# Designing a nanobody against cytochrome b562

The target was cytochrome b562 from Bdellovibrionales, possibly a single domain of the protein: MRKFFALTLMTLTMVTTAAFAQDAGPAAGSLKHNMKEAGTLFKAIGATIADTTKNADNAQRAGQMADLFKLALNQTPDHLSEIPEAQRAEALKGYQEMIQKVIDHSLALQQAFLNNDNATAATIYKEMKELKSDGHDQYDP

The starting nanobody, numbered sequentially along its chain like the target, was: QVQLVETGGGLVQPGGSLRLSCTASGFTVSSQFMTWYRQAPGKQRELVAVIMPGGGDTNYTDSVRGRFTISRDNTKNMVYLQMNSLKPEDTAVYYCNVGGSFSWGQGTQVTVSS

Predicted starting complex, target first:
């Protein structure tokens, strides 16, 4: 029997941090595809975030991001089965908490655009960027 | 004015199939992020399926993956939800909407009961 536990402990930390970077399953419907589409919307918002004439478009994009993250909340990460069974509930909880934070930020971002409050929108956008960057930094030290 | 009208609901036995239709007016469905939501009695509305603008990539919540298919007909300006292998847990009012929208139509009732 190989000593997977030491490697699993290290990979568990990396897997928890990279829970959003799921392997692509079959075409549409995978968690990875869902996250890719959300990333496309996020990038489009960032490109026009200071342009108040785009606020209606960006409010819709933010709502669409929230929709995609709501799907992600109800999707099982593909790599969950690679985590030792005793740690799966905690890993799933951490994933769901992260997704819920992003849902809440997406809806707050939408509301900021609807209110034409681009300063608040920029603050929320930066917070969402940091959420994604924290996961990436832990995965790629 | 944007309008979405859902039809095709009904009573079906477990294992059966239904096809829901969504007729859109006031916009072109192929240019929009289109969704199906459902709401069971006493529960919050939950997202079931999405279809992206342009290329039409789709995505689903895990509980319906492999059983439900969202599609659209751009010539008729309609969106569909094909529901196969229906279970009692699929019983709900189903709503079609543009992604990110806050307003809802009346929906169409789907009841799966033996």
């Amino acid at each position: 029997m190989r000593k997977f536990f030491a490697l699993t402990l290290m990979t568990l930390t990396m897997v928890t941090t990279a829970a959003f970077a799921q392997d692509a399953g079959p075409a549409a419907g995978s968690l990875k595809h869902n996250m890719k589409e959300a990333g496309t919307l996020f990038k489009a918002i960032g490109a026009t975030i200071a342009d108040t004439t785009k606020n209606a478009d960006n409010a819709q994009r933010a709502g669409q991001m929230a929709d995609l993250f709501k799907l992600a909340l109800n999707q099982t990460p593909d790599h969950l089965s690679e985590i030792p069974e005793a740690q799966r509930a905690e890993a799933l909880k951490g994933y769901q908490e992260m997704i819920q934070k992003v849902i809440d930020h997406s809806l707050a971002l939408q509301q900021a655009f609807l209110n034409n409050d681009n300063a608040t929108a920029a603050t929320i956008y930066k917070e969402m960027k940091e959420l994604k960057s924290d996961g990436h930094d832990q995965y790629d030290p | 004015q944007v309008q979405l009208v859902e039809t095709g609901g009904g009573l079906v036995q477990p294992g059966g199939s239904l096809r829901l239709s969504c007729t859109a007016s006031g916009f072109t469905v192929s240019s929009q992020f289109m969704t199906w939501y459902r709401q069971a009695p006493g529960k919050q509305r939950e997202l079931v399926a999405v279809i992206m603008p342009g290329g039409g990539d789709t995505n689903y919540t895990d509980s319906v993956r492999g059983r439900f298919t969202i599609s659209r007909d751009n010539t008729k300006n309609m969106v569909y939800l094909q529901m196969n292998s229906l279970k009692p847990e699929d019983t709900a009012v189903y709503y079609c909407n543009v992604g990110g929208s806050f307003s809802w139509g009346q929906g169409t009732q789907v009841t799966v009961s033996s």

All structures and binding effects described here are computational predictions, and none was measured in an experiment.

Design 1. N59I/G99M ranked far worse than the starting nanobody, the first running best. In the binder's CDR2, Asn59 had rested against the target's Gly29 and Leu71 and hydrogen-bonded to its Gln75, while Gly99 in CDR3 had only grazed the target's Gln60, Gln64 and Asp67. Isoleucine has no side-chain hydrogen-bonding group, and methionine needs room that glycine does not. No reliable binding pose emerged, and either substitution could have been responsible.

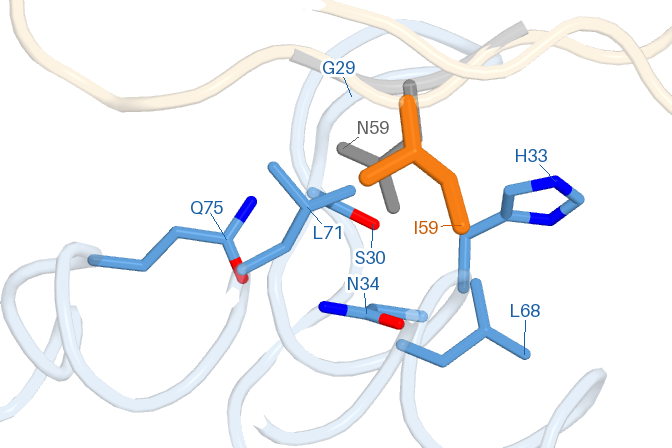
N59I laid onto the earlier pose, with the old side chain in gray, the new one in orange and target residues including Gly29, Leu71 and Gln75 in blue. Dashes in these pictures mark polar contacts in a single prediction; the description keeps to bonds found in a majority of the models.

Design 2. T58F gave a predicted loss. Thr58 in CDR2 had made only glancing contact with the target's Ala28, Gly29 and His33. The phenylalanine lay against target loop residues Gly25, Ala27 and Ala28, but the pose shifted. Although the binder's Asp57 picked up the target's Gly29, its Leu47 came away from Asp67 and Leu71, and its Met52 from Glu37. The ring appeared to gain contact with a loop at the expense of packing on the helices.

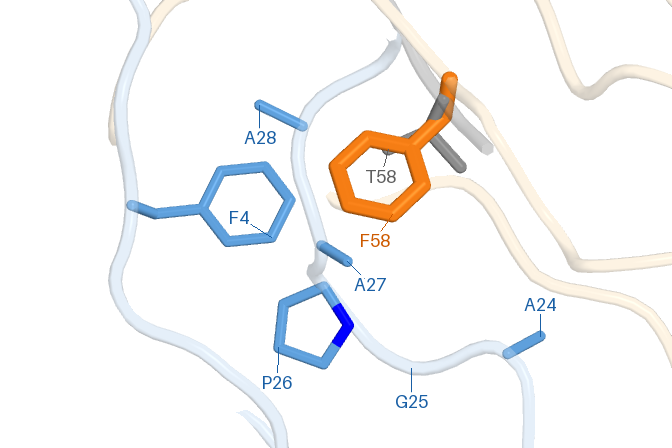
T58F near target residues Gly25, Ala27 and Ala28, with the old binder laid onto the new pose.

Design 3. With N59L/G99Q, the nanobody ranked far worse and had no dependable pose. Leucine offered a hydrophobic surface for the target's Leu71, but could not replace the hydrogen bond from the binder's Asn59 to the target's Gln75. Glutamine at binder position 99 was a polar alternative to methionine, yet still much larger than glycine. As in design 1, the two effects could not be separated.

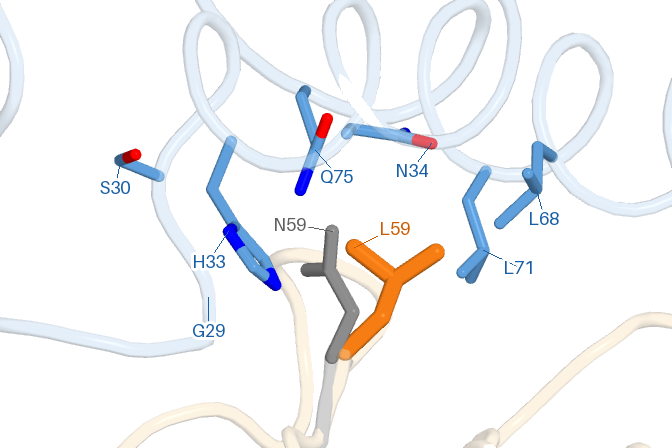
N59L laid onto the earlier pose, near target residues Gly29, Leu71 and Gln75.

Design 4. T58G was a predicted gain and became the running best. Where threonine had brushed three target residues, glycine brushed only Gly29. The binder's Asp57 also left the target's His33, and its Asn59 and Tyr60 backbone lost their hydrogen bonds to Gln75, with Asn59 now bonding to the target's Asn34. These contacts did not explain the improvement. Glycine may have let CDR2 adopt a more comfortable backbone shape.

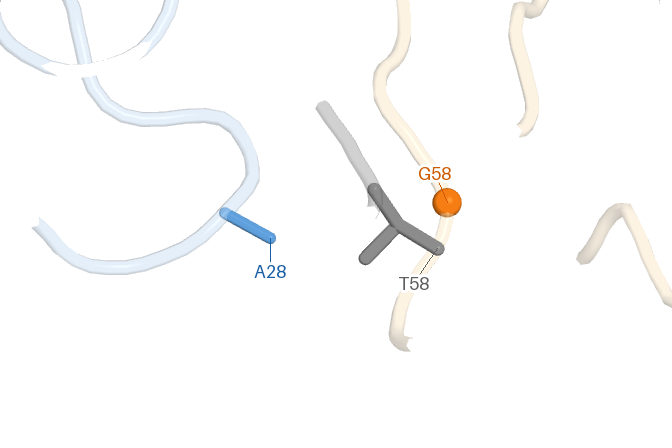
T58G beside the target's Ala28.

Design 5. F33L ranked about level with the running best and was not kept. Phe33 in CDR1 had covered the target's Gln64, Asp67 and Leu68, and the smaller leucine retained Gln64 and Leu68. Elsewhere, hydrogen bonds were traded: the binder's Gln32 gained one to the target's Gln60 as its Gly99 lost one, and its Asn59 switched from the target's Asn34 to Gln75 and the Ser30 backbone. An aromatic ring did not seem essential on this patch of helix.

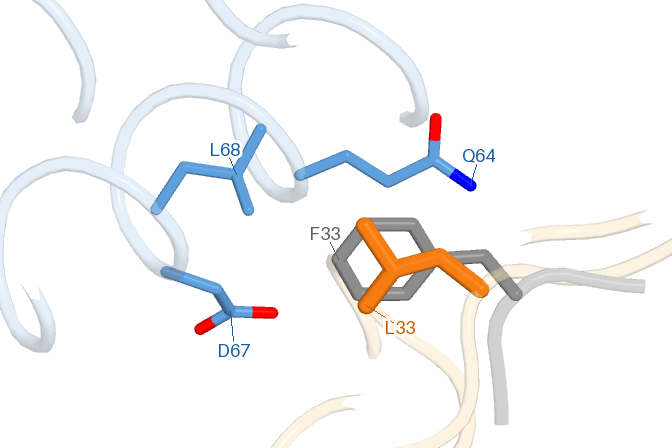
F33L with target residues Gln64, Asp67 and Leu68.

Design 6. N59Y/V98E produced a large predicted loss, leaving no credible pose. Tyrosine put a bulky ring where the binder's Asn59 had fitted against the target's Gly29 and Leu71 and bonded to Asn34. Val98 in CDR3 had hardly reached the target's Gln60, so glutamate there removed little contact, though its charge might have unsettled the loop. Neither substitution could be singled out.

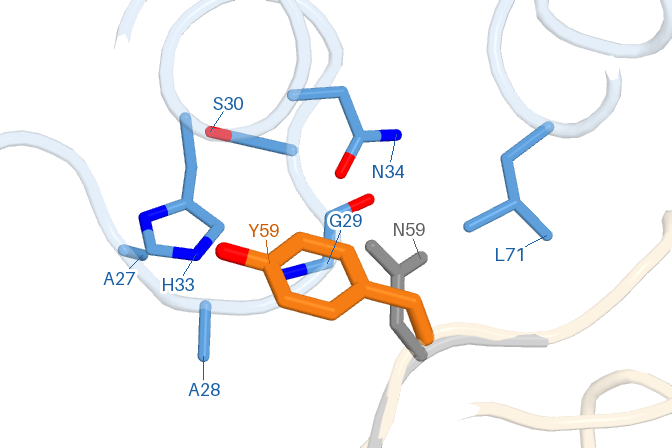
N59Y laid onto the earlier pose, near target residues Gly29, Asn34 and Leu71.

Design 7. The pair T35Q/G99N ranked far worse. Thr35 in CDR1 had sat just within reach of the target's Asp67, and in the running best the binder's Gly99 hydrogen-bonded through its backbone to the target's Gln60 and Gln64. Both new amides could in principle bond to these polar neighbors, but both added bulk close to the helix. Crowding was one possible reason, since no pose could be assigned with confidence.

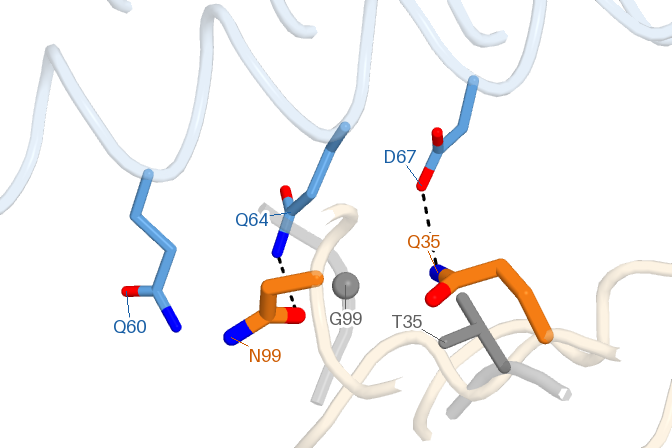
T35Q/G99N with target residues Gln60, Gln64 and Asp67.

Design 8. N59F, made alone, was a large predicted loss. The binder still had a pose, in which phenylalanine kept the packing on the target's Gly29 and Leu71 and added His33 and Asn34. It could not make the hydrogen bond that asparagine had made to Asn34, however. Touching more of the target evidently did not compensate, suggesting that this site preferred a compact polar side chain. That reading also fitted the isoleucine, leucine and tyrosine designs, though each had carried a second substitution.

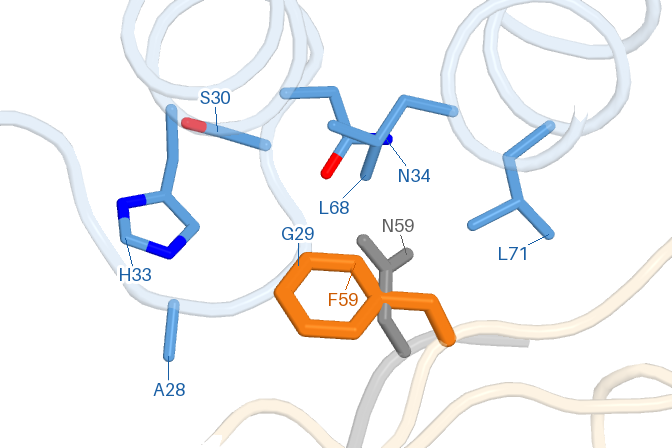
N59F among target residues Gly29, His33, Asn34 and Leu71.

Design 9. G100L ranked far below the running best. Gly100 in CDR3 had hydrogen-bonded through its backbone to the target's Gln110, and with leucine there the binder had no reliable pose. Glycine lets a backbone approach a helix closely and take angles that other residues resist. Leucine probably interfered with one or both of those freedoms.

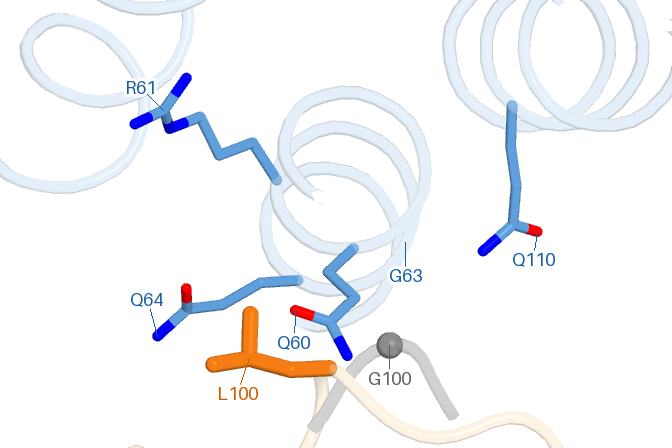
G100L near target residues Gly63, Gln64 and Gln110.

Design 10. For G99L/G100T, the result was a large predicted loss. The binder's two glycines had provided backbone hydrogen bonds to the target's Gln60, Gln64 and Gln110, and replacing both left no convincing pose. Branched side chains would be expected to crowd and stiffen this stretch of CDR3, although the share of each was unknown.

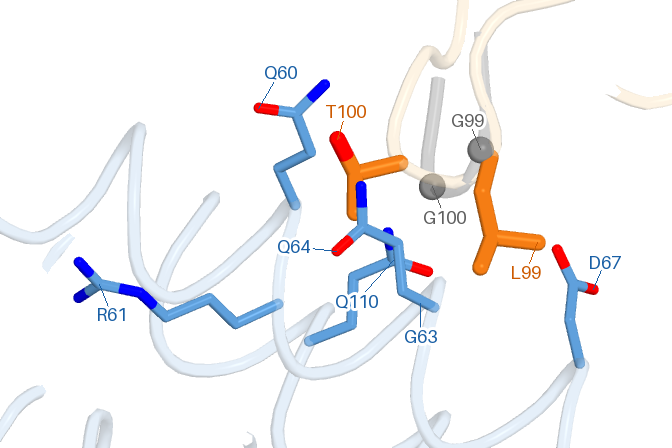
G99L/G100T laid onto the earlier pose, near target residues Gln60, Gln64 and Gln110.

Design 11. F33L/M52W ranked worse. Met52 in CDR2 had rested on the target's Glu37, and tryptophan spread across His33, Asn34, Glu37 and Leu68. The binder's Leu33 now touched only the target's Gln64. At the target's Asp67, the binder's Tyr37 lost its packing while Gly100 gained a backbone hydrogen bond. Because F33L alone had made little difference, tryptophan was the likelier cause, perhaps by displacing its neighbor from the target's Leu68.

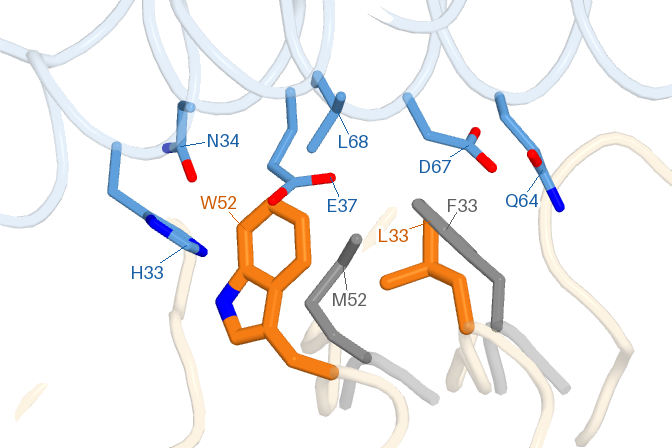
F33L/M52W with target residues His33, Asn34, Glu37, Gln64, Asp67 and Leu68.

Design 12. T35N/F102D ranked better and took over as the running best, keeping Gly58. In CDR1, Asn35 turned threonine's faint contact with the target's Asp67 into a hydrogen bond, a natural pairing of amide and carboxylate. In CDR3, Phe102 had leaned on the target's Leu114, whereas aspartate had no consistent partner. The binder's Gln32 gained a hydrogen bond to the target's Gln60, and its Asn59 bonded to Gln75 and the Ser30 backbone, while Phe33 and Tyr37 stopped packing against the target's Asp67. The new bond from Asn35 was a plausible source of the gain, but neither substitution was tested alone.

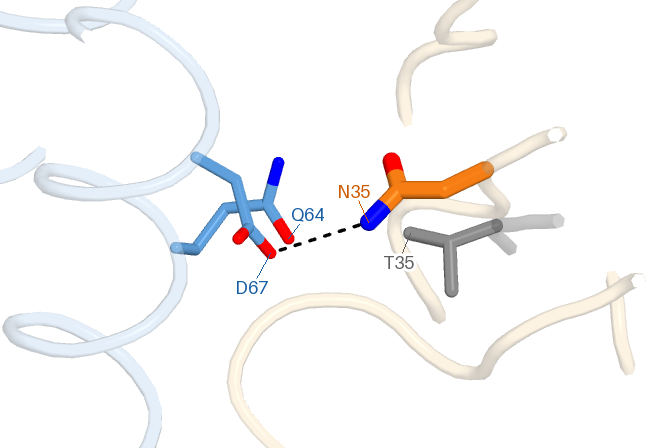
T35N with target residues Gln64 and Asp67.

Design 13. F33M brought a predicted gain and was carried forward as the running best. The binder's Phe33 had by then been lying against the target's Leu41, Gln64 and Leu68. Methionine gave up Leu41, kept the other two and restored packing on Asp67, while the binder's Asn59 added a hydrogen bond to the target's Gly29 backbone. A flexible, unbranched chain may have followed the helix surface better than a rigid ring. Leucine had brought no such gain, though it was tried before Asn35 and Asp102 were present.

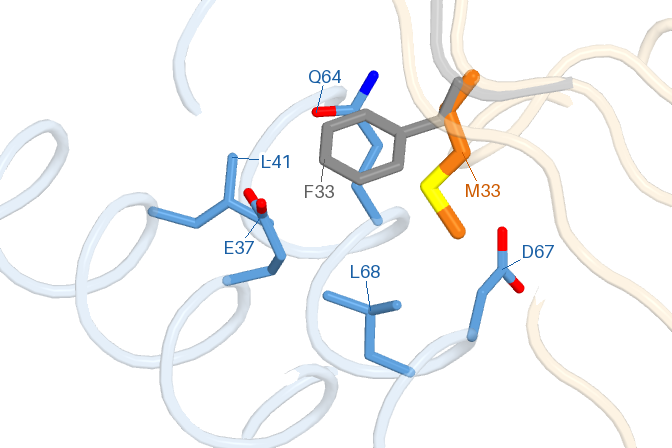
F33M with target residues Leu41, Gln64, Asp67 and Leu68.

Design 14. M33I/G100P ranked far worse, with no trustworthy pose. Isoleucine branches next to the backbone and may have been unable to follow the binder's Met33 across the target's Gln64, Asp67 and Leu68. Proline has a constrained backbone and no amide hydrogen, making it an unlikely stand-in for the binder's Gly100, whose backbone had bonded to the target's Asp67 and Gln110. Either could have accounted for the loss.

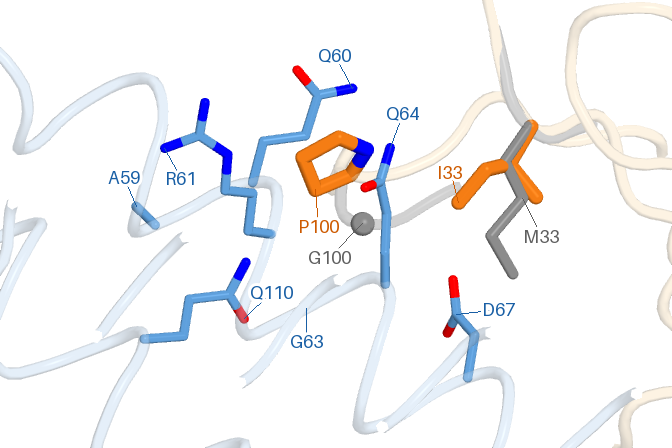
M33I/G100P laid onto the earlier pose, near target residues Gln64, Asp67 and Gln110.

Design 15. G58D/G100A came out as a predicted loss. The binder's Asp58 found no lasting partner where glycine had grazed the target's Gly29. Its Ala100 touched the target's Gly63 and kept the backbone hydrogen bond to Asp67, but not the one to Gln110. The binder's Gly99 and Asn59 also lost their bonds to the target's Gln60 and Gly29, respectively. Its Asp57 gained a bond to the target's His33 but sat near the like-charged Glu37. Even a methyl group may have been too much at position 100, though Asp58 could equally have contributed.

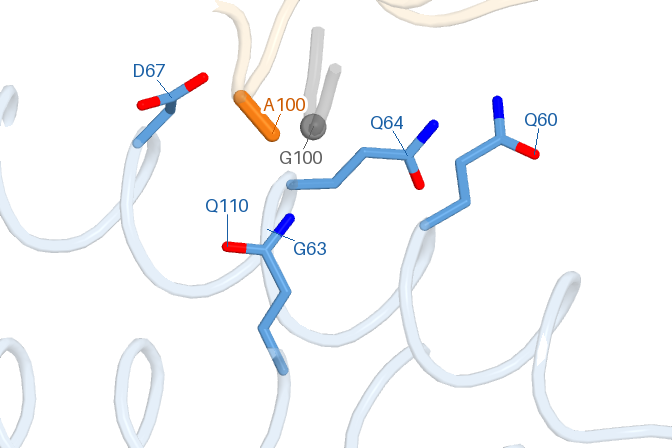
G100A with target residues Gln60, Gly63, Asp67 and Gln110.

The best design overall was design 13, which carried F33M/T35N/T58G/F102D. It ranked far better than the starting nanobody and had a confidently predicted interface.

Its sequence was: QVQLVETGGGLVQPGGSLRLSCTASGFTVSSQMMNWYRQAPGKQRELVAVIMPGGGDGNYTDSVRGRFTISRDNTKNMVYLQMNSLKPEDTAVYYCNVGGSDSWGQGTQVTVSS

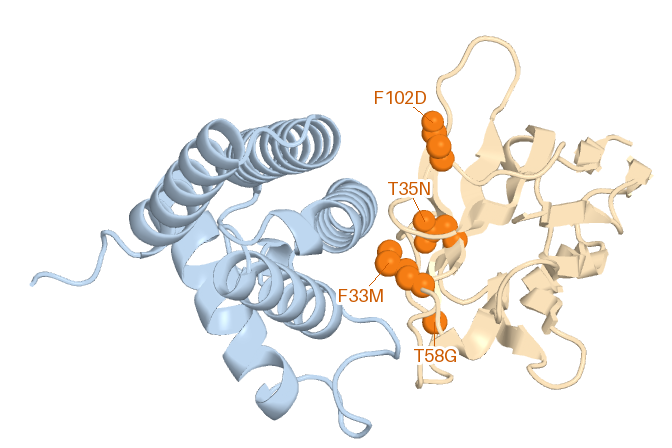
The final complex, with the target in pale blue, the binder in pale orange and the side chains that differ from the start as orange spheres.

On this target, the predictions favored a close fit to the helix running from Gln60 to Asn74, with Asp67 as the hub. That aspartate took hydrogen bonds from the binder's Asn35, Tyr37 and Gly100 backbone. Around it, the preference was for moderately sized hydrophobic side chains: binder Met33 over the target's Gln64, Asp67 and Leu68, Leu47 and Val50 on its Leu71, and Met52 against its Glu37. The binder's Gln32 added a hydrogen bond to the target's Gln60.

The target's loops were best met by polar groups. A compact amide at binder position 59 linked the target's Gly29, Ser30 and Gln75. Framework residues Tyr60, Asp62 and Arg65, which were never varied, bonded to the target's Asn74 to Thr76 stretch and Ala28. Binder position 102 did not appear to need a hydrophobic contact.

The predictions also favored glycine at binder positions 58, 99 and 100, although Gly99 was only ever replaced alongside another residue. They argued against large rings at 52, 58 and 59, hydrophobic replacements for Asn59, and added side chains on the two CDR3 glycines, where the binder's backbone itself made the hydrogen bonds to the target.